Interviewer: The target is a bacterial glycosyl transferase family 28 C-terminal domain-containing protein: MIFVTVGTQLGFPRLIQMVDELAEQLGLGVVAQIGNTTYVPQNVEYHPSMTPEVYDACFEKADLIIGHAGIGTILAAKKMKKPLIILPRLAIMGEHRNDHQLATADAVNGVVGVYRVSDKEQMLLLLKRRTELLPAGENASVSRDMLIDSLRAFFVAC

The starting design is a 63-residue minibinder: DIFDEFRNYYENLDKFKKMLKKQSKDEIKEMAEDYEKALEFVKDDPELLSLLKKIVKKIKSFL

Backbone model:
Amino acid sequence: MIFVTVGTQLGFPRLIQMVDELAEQLGLGVVAQIGNTTYVPQNVEYHPSMTPEVYDACFEKADLIIGHAGIGTILAAKKMKKPLIILPRLAIMGEHRNDHQLATADAVNGVVGVYRVSDKEQMLLLLKRRTELLPAGENASVSRDMLIDSLRAFFVAC
Amino acid sequence: DIFDEFRNYYENLDKFKKMLKKQSKDEIKEMAEDYEKALEFVKDDPELLSLLKKIVKKIKSFL
């Protein structure tokens, strides 16, 4: 089972549509937390919102997490030792008013078990080999450094 | 020193304040919630935990 999360406040139709189409193409079992969006996926189980209990249960059951590039989501994947694919929101696409998620994605680049994509074709390539993706490992020193780098990148991007 | 660097960023950086004023309430909530999730991962570092809490509070002050 793949768990998709986009955060709690904003929709992310580009990510959700991408996963919806690939779930059909590859026959994937997907549960998605989709946020506040008008896009209704056709090929995945979806929830506009989740209680913390349901969210944690989905995260724990998942073999793979797909998400936006939020530092909280990235750190949770490391704690739960899940492979994570991230797609950062982009200001040019109207998904955020600035590119702070892109800066977060840059700050975590190269972290074991965290895989950044920029489009559907890159997502497809990773999903075809999804059973080979390495889990994100919990290392308190690495997690602390990622948080510091994300904060630094966030302030610099302003 | 990490603490001096980040304190300077959030207290003295006009660009940070201007950026937050431009965000929607939903964007501010998402930023705050994202960093609130991160608090768990620094619980054993009281100084960094305290600093991150101040940053979250500053972000929320723009709601």

How does it sit?

Designer: Every structure and binding outcome here is predicted, with nothing measured. The binder has four helices. The first, second and fourth lie against the target's C-terminal helix, around L147, I148, L151, F154 and F155. The third runs past target T8, Q9, G70 to G72, L75 and R97. Acidic binder residues pair with target K79, R89, R97, R144 and R152.

Interviewer: The first candidate is S24A/L48T. Binder S24 grazes target R97, and binder L48 rests on target R144 and I148. Does this loosen the predicted hold?

Designer: Yes, and no reliable binding arrangement emerges. Threonine is shorter and more polar than leucine and may cover that patch poorly, though S24A could contribute too.

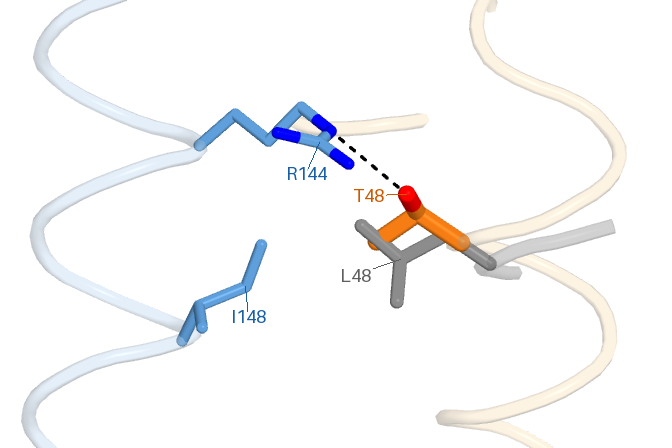
L48T beside target R144 and I148, with the old side chain gray, the new one orange and target residues blue. In every panel, a dashed line is a polar contact in that particular model; a bond that most other predictions lack is treated as absent in the text.

Interviewer: In E33N/D34I, binder E33 hydrogen-bonds to target T8 and Q9, and binder D34 to the backbone of target I71 and G72. Is this a worse binder in the model?

Designer: Yes, far worse, with its placement uncertain. Isoleucine's side chain cannot accept backbone hydrogen bonds, and asparagine has less reach than glutamate. Either could matter.

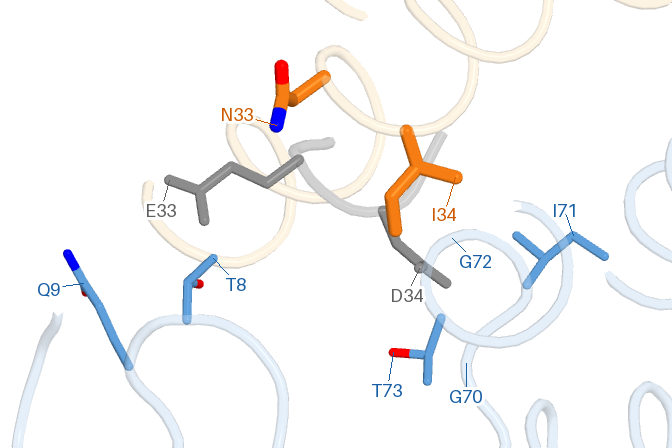
E33N/D34I near target T8, Q9 and G70 to T73.

Interviewer: Y9K/E33K/D34S replaces the same two acids, plus binder Y9, which lies on target F155. Does it retain less predicted affinity?

Designer: Yes, much less, and again the model cannot place it. Reversing one charge and removing another probably disrupts those hydrogen bonds, but an aromatic contact is given up simultaneously.

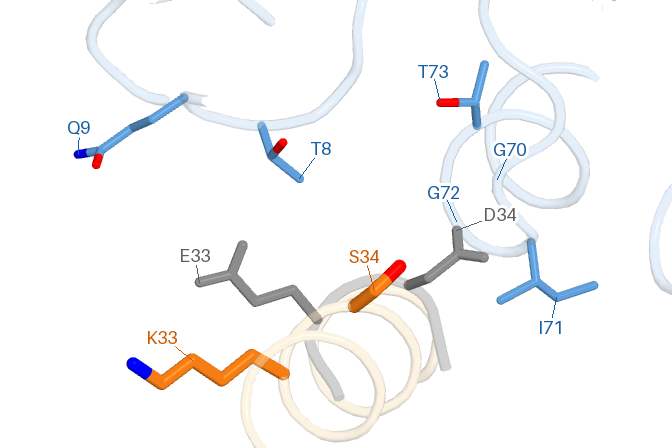
E33K/D34S near target T8, Q9 and G70 to T73.

Interviewer: Next is Q23H/F41Y. Binder Q23 brushes target R97 and N98, while binder F41 sits against target L75 and K79. What happens to computed affinity?

Designer: It rises, and this becomes the working design. Binder H23 hydrogen-bonds to target N98 and the F154 backbone, bonds through its own backbone to target R97, and nestles against target H100 and F154. Binder Y41 adds target A76. Histidine's ring can both pack and hydrogen-bond, which plausibly suits this mixed surface, but the two changes share the credit.

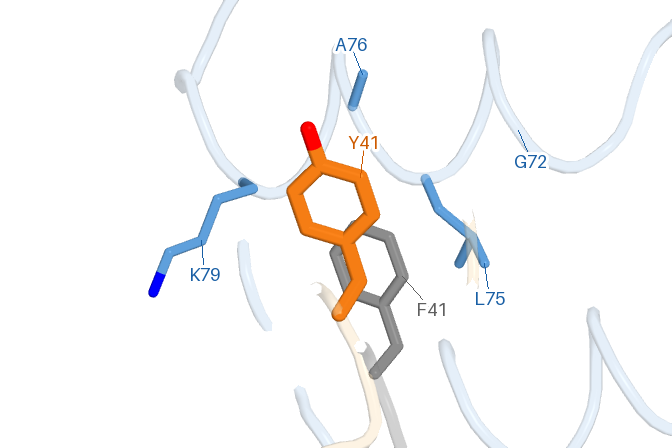
F41Y among target G72, L75, A76 and K79.

Interviewer: In M19W/Y41N, binder M19 touches target F154 and F155, and binder Y41 touches target L75, A76 and K79. Does predicted binding improve?

Designer: No, it worsens. Binder W19 adds target C158, but binder N41 keeps only target L75. Losing the ring's broad surface may be the cost, or tryptophan may be too bulky.

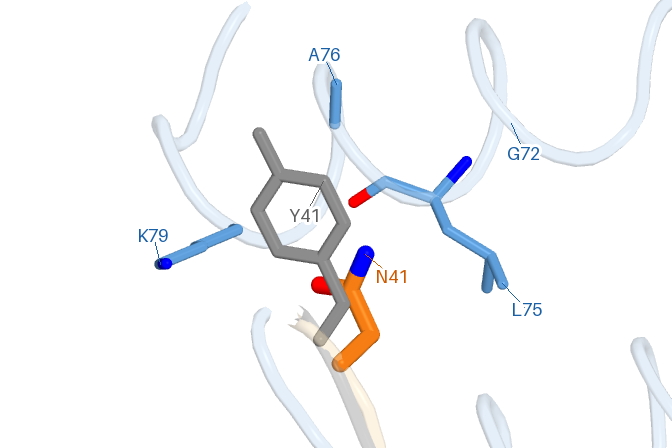
Y41N among target G72, L75, A76 and K79.

Interviewer: Y9Q/E33Q replaces binder Y9, now on target F155 and V156, and binder E33, bonded to target T8 and Q9. The model's verdict?

Designer: Strongly detrimental, with no dependable fit. Glutamine keeps glutamate's length, so the charge at binder 33 may matter. The missing tyrosine ring is an equally possible cause.

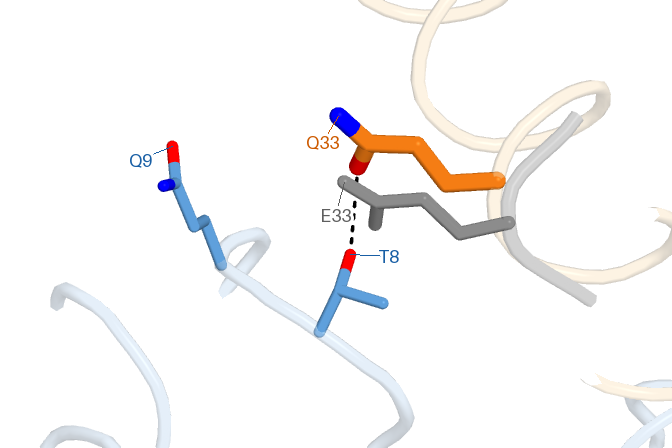
E33Q beside target T8 and Q9.

Interviewer: For D1S/D26N, binder D1 has no lasting contact, and binder D26 just reaches target L10. Is the modelled hold reduced?

Designer: No, it becomes firmer, and both changes join the working design. Binder S1 stays free, N26 settles against target L10, and binder K22 gains a hydrogen bond to the target A157 backbone. A neutral amide may be a better neighbor for leucine than an acid is, although neither change appears alone.

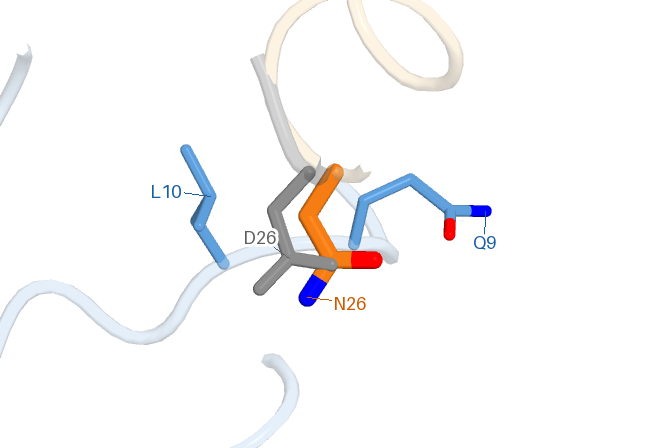
D26N beside target Q9 and L10.

Interviewer: In F16Y/E30K, binder F16 leans on target F155 and binder E30 on target Q9. Is the result predicted to bind worse than the working design?

Designer: Yes, far worse. The binder shifts, and its K21 and K22 lose backbone hydrogen bonds to target R97 and N98. Binder Y16 touches target F155 and C158, while binder K30 only skims target G7 and T8. Lysine may be unwelcome near target R89, the glutamate's partner in the starting design, though the added hydroxyl could also contribute.

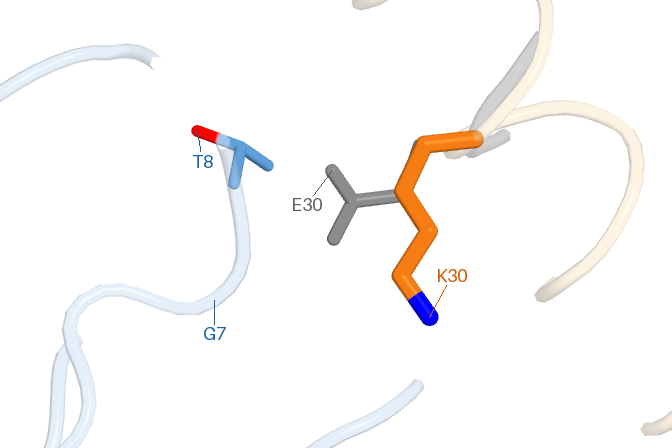
E30K near target G7 and T8, with the old binder laid onto the new pose.

Interviewer: Then comes M19F/Y41H/I59V. Binder M19 meets target F154 and F155, binder Y41 meets target L75, A76 and K79, and binder I59 grazes target F154. Is less affinity expected?

Designer: Yes. Binder F19 keeps both partners, but H41 loses target A76, V59 has no stable contact, and binder K22 lets go of target A157. The smaller residues at 41 and 59 may cover too little, or rigid phenylalanine may fit less well than methionine.

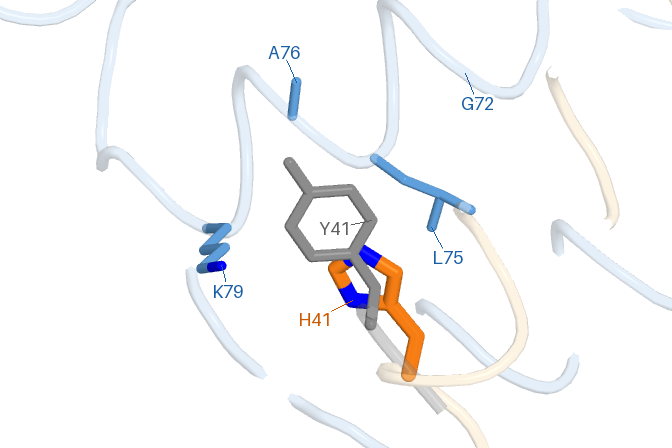
Y41H among target G72, L75, A76 and K79.

Interviewer: L48Q comes alone, with binder L48 now against target R144 and L147. What does it do to predicted affinity?

Designer: It reduces it sharply. Yet binder Q48 keeps both neighbors, adds target I148 and hydrogen-bonds to the target R144 backbone. Farther away, binder K21 and K22 lose bonds to target R97 and A157. Burying an amide beside hydrophobic side chains probably costs more than the new bond repays.

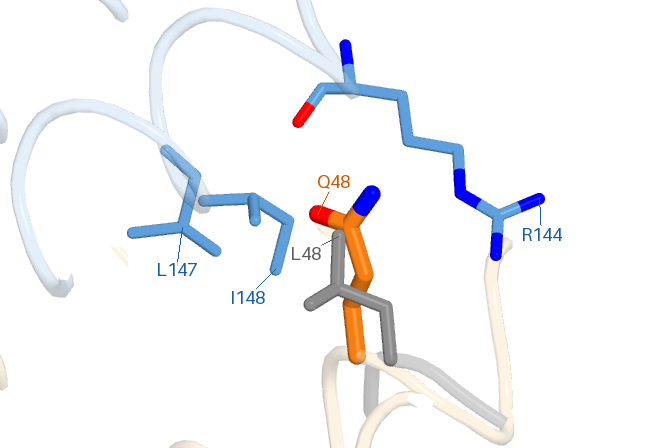
L48Q beside target R144, L147 and I148.

Interviewer: In N26H/E27H, binder N26 touches target L10. Binder E27 lies against target H96 and R97 and hydrogen-bonds to the latter's backbone. Does modelled binding improve?

Designer: No, it declines. Binder H26 still touches target L10, but H27 keeps only target H96. This loop may prefer an acidic partner, though both histidines arrive together.

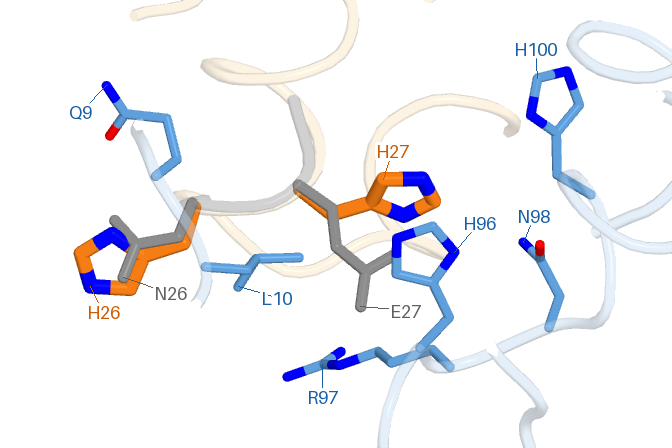
N26H/E27H near target L10, H96, R97 and H100.

Interviewer: N8F/E27D/A38G replaces that same glutamate, along with binder N8, which has no regular partner, and binder A38, on target L147. The computed verdict?

Designer: Beneficial, so all three enter the working design. Binder D27 keeps target H96 and trades target R97 for a hydrogen bond to H100. Binder F8 finds no steady partner, and G38 only brushes target L75 and L147. Binder Y41 moves from target K79 toward S143 and R144. The shorter acid may suit the histidine, and glycine may let the helix settle differently, but their effects cannot be separated.

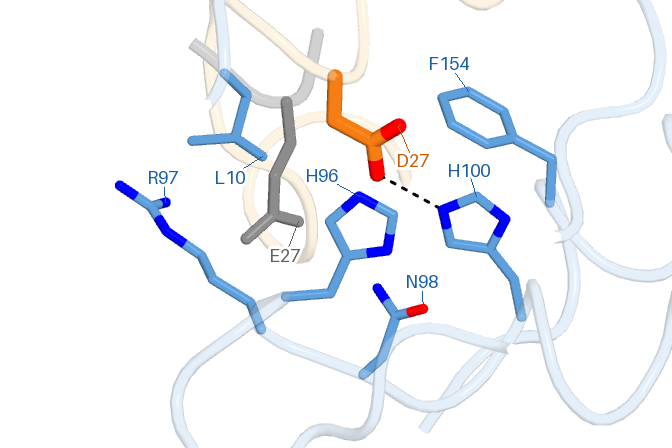
E27D near target H96, R97, H100 and F154.

Interviewer: In F6W/K22R/E40I, binder F6 covers target I148, L151 and R152. Binder K22 hydrogen-bonds with target N98 and A157, and binder E40 pairs with target K79 while lying near acidic E138. Does the predicted hold weaken?

Designer: Yes, greatly. Binder W6 keeps target L151 and reaches F155, R22 makes only glancing contacts, and I40 makes no lasting ones. Binder D27 also loses its bond to target H100. Giving up so many polar links probably outweighs any relief of repulsion from target E138.

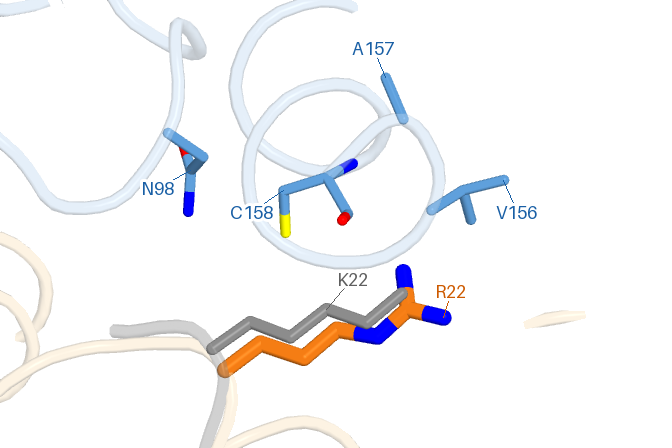
K22R near target N98, V156, A157 and C158.

Interviewer: E5F replaces a binder glutamate that forms a salt bridge with target R152. Is this a worse binder in the model?

Designer: No, it binds better and becomes the working design. Binder F5 lies against target R152 and extends to F155 and V156, although binder F6 loses target I148. With only one change, the gain belongs to phenylalanine. Covering this hydrophobic patch is probably worth more than a salt bridge at its edge.

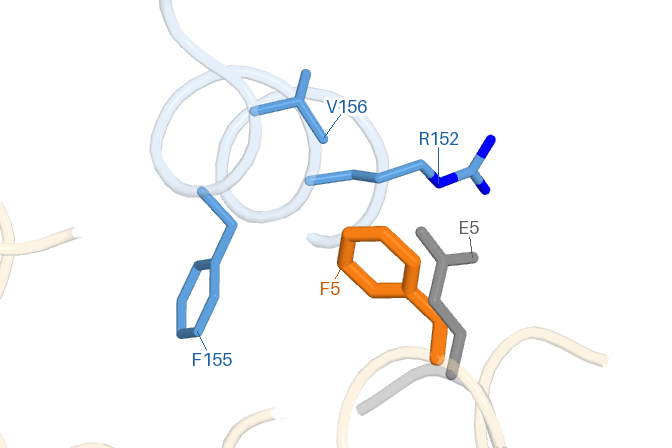
E5F beside target R152, F155 and V156.

Interviewer: F5L/M19F replaces that ring on target R152, F155 and V156, and binder M19 on target F154 and F155. Does it retain less computed affinity?

Designer: Yes, far less, with no trustworthy arrangement. Leucine may lack the flat surface this patch seems to favor. However, M19F also appeared in an earlier weaker candidate, so it remains suspect.

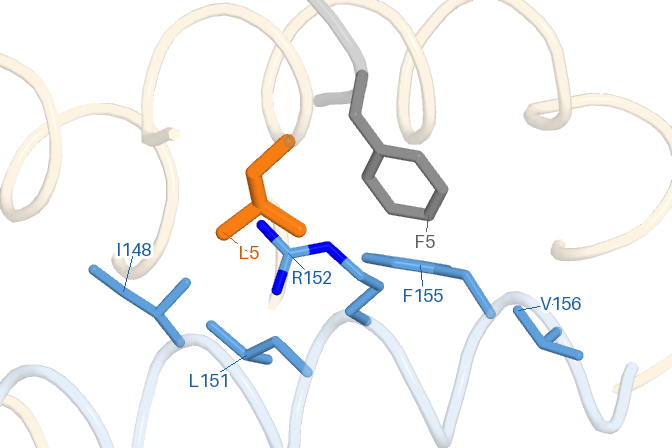
F5L near target I148, L151, R152, F155 and V156.

Interviewer: E30D/L39V/L48Y alters residues that now make only light contact: binder E30 with target V6 to T8 and H68, binder L39 with target L147, and binder L48 with target I148. What happens to predicted affinity?

Designer: It falls steeply, and the binder's position becomes uncertain. Such faint contacts do not explain that. The leucines might help support the binder's own fold.

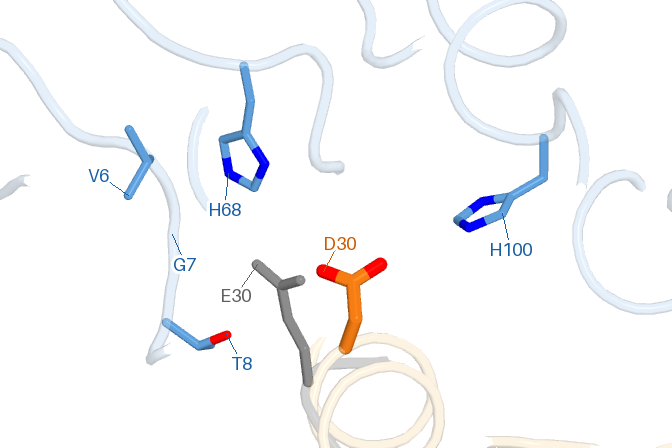
E30D near target V6 to T8, H68 and H100, with the variant laid onto the earlier design's pose.

Interviewer: In Y35L/D45W/I55V, binder Y35 packs against target I71, L147, S150 and L151, hydrogen-bonding to the last two. Binder D45 has no steady partner, and binder I55 touches target F155. Does predicted binding improve?

Designer: No, it is much worse. Binder L35 keeps only target L147 and L151, W45 meets target R144, and V55 switches to target L151. Leucine has neither tyrosine's reach nor its hydroxyl, which is a likely cause, though unproven among three changes.

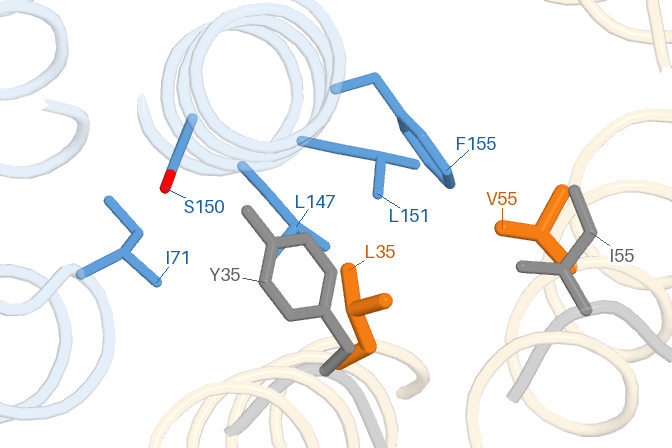
Y35L/I55V near target I71, L147, S150, L151 and F155.

Interviewer: In I2T/E30F/D34E, binder I2 rests on target I148, binder E30 skims target V6 to T8 and H68, and binder D34 hydrogen-bonds to the target G72 backbone. The model's verdict?

Designer: Strongly detrimental, with no convincing placement. Glutamate may be too long for that backbone site, phenylalanine may crowd the loop, and threonine offers less hydrophobic surface. Any could contribute.

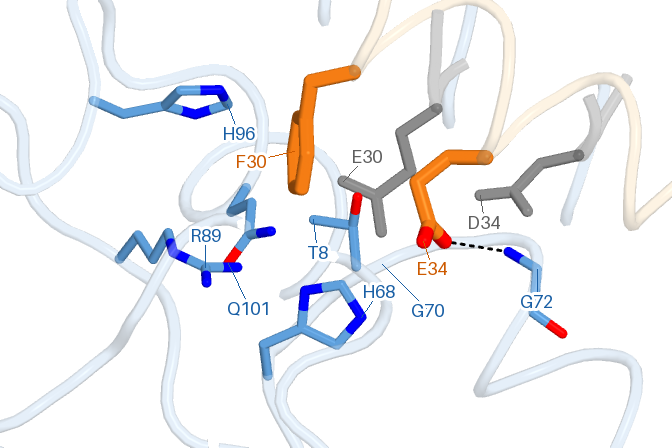
E30F/D34E near target T8, H68, G70, G72 and R89.

Interviewer: Which design comes out best overall?

Designer: The one carrying D1S/E5F/N8F/Q23H/D26N/E27D/A38G/F41Y. It is predicted to bind far better than the start, with a confidently modelled interface.

Its sequence is: SIFDFFRFYYENLDKFKKMLKKHSKNDIKEMAEDYEKGLEYVKDDPELLSLLKKIVKKIKSFL

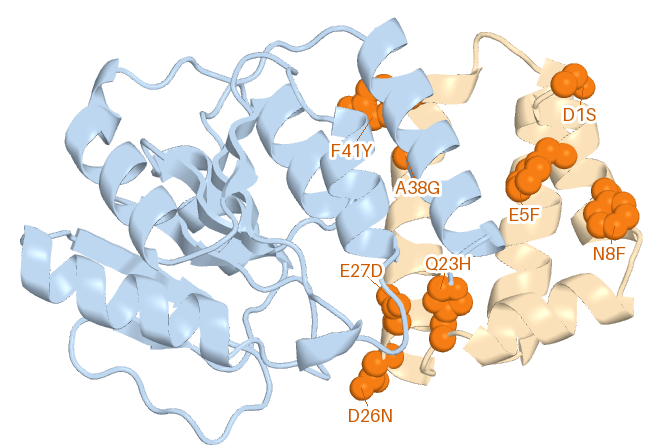
The whole final complex, with the target pale blue, the binder pale orange and side chains that differ from the start as orange spheres.

Interviewer: What does this target want from a binder?

Designer: The predictions favor hydrophobic cover along the target's C-terminal helix, especially F154 and F155. That means aromatic rings at binder 5, 6, 9 and 16, methionine at 19 and isoleucine at 55. Tyrosines suit binder 35, against target L147, S150 and L151, and binder 41, against target L75, S143 and R144.

Around that surface, they favor well-fitted polar groups: binder K22 near target N98 and A157, H23 between target N98 and F154, D27 at target H100, D34 at the target G72 backbone, and E40 at target K79.

They argue against replacing the acids at binder 30, 33 and 34, shrinking the tyrosines, or putting larger rings at 19, though all that evidence comes from combined changes. The clearest lessons come from single changes: phenylalanine is preferred over the salt-bridging glutamate at binder 5, and glutamine is a poor substitute for leucine at binder 48, even when it adds a hydrogen bond.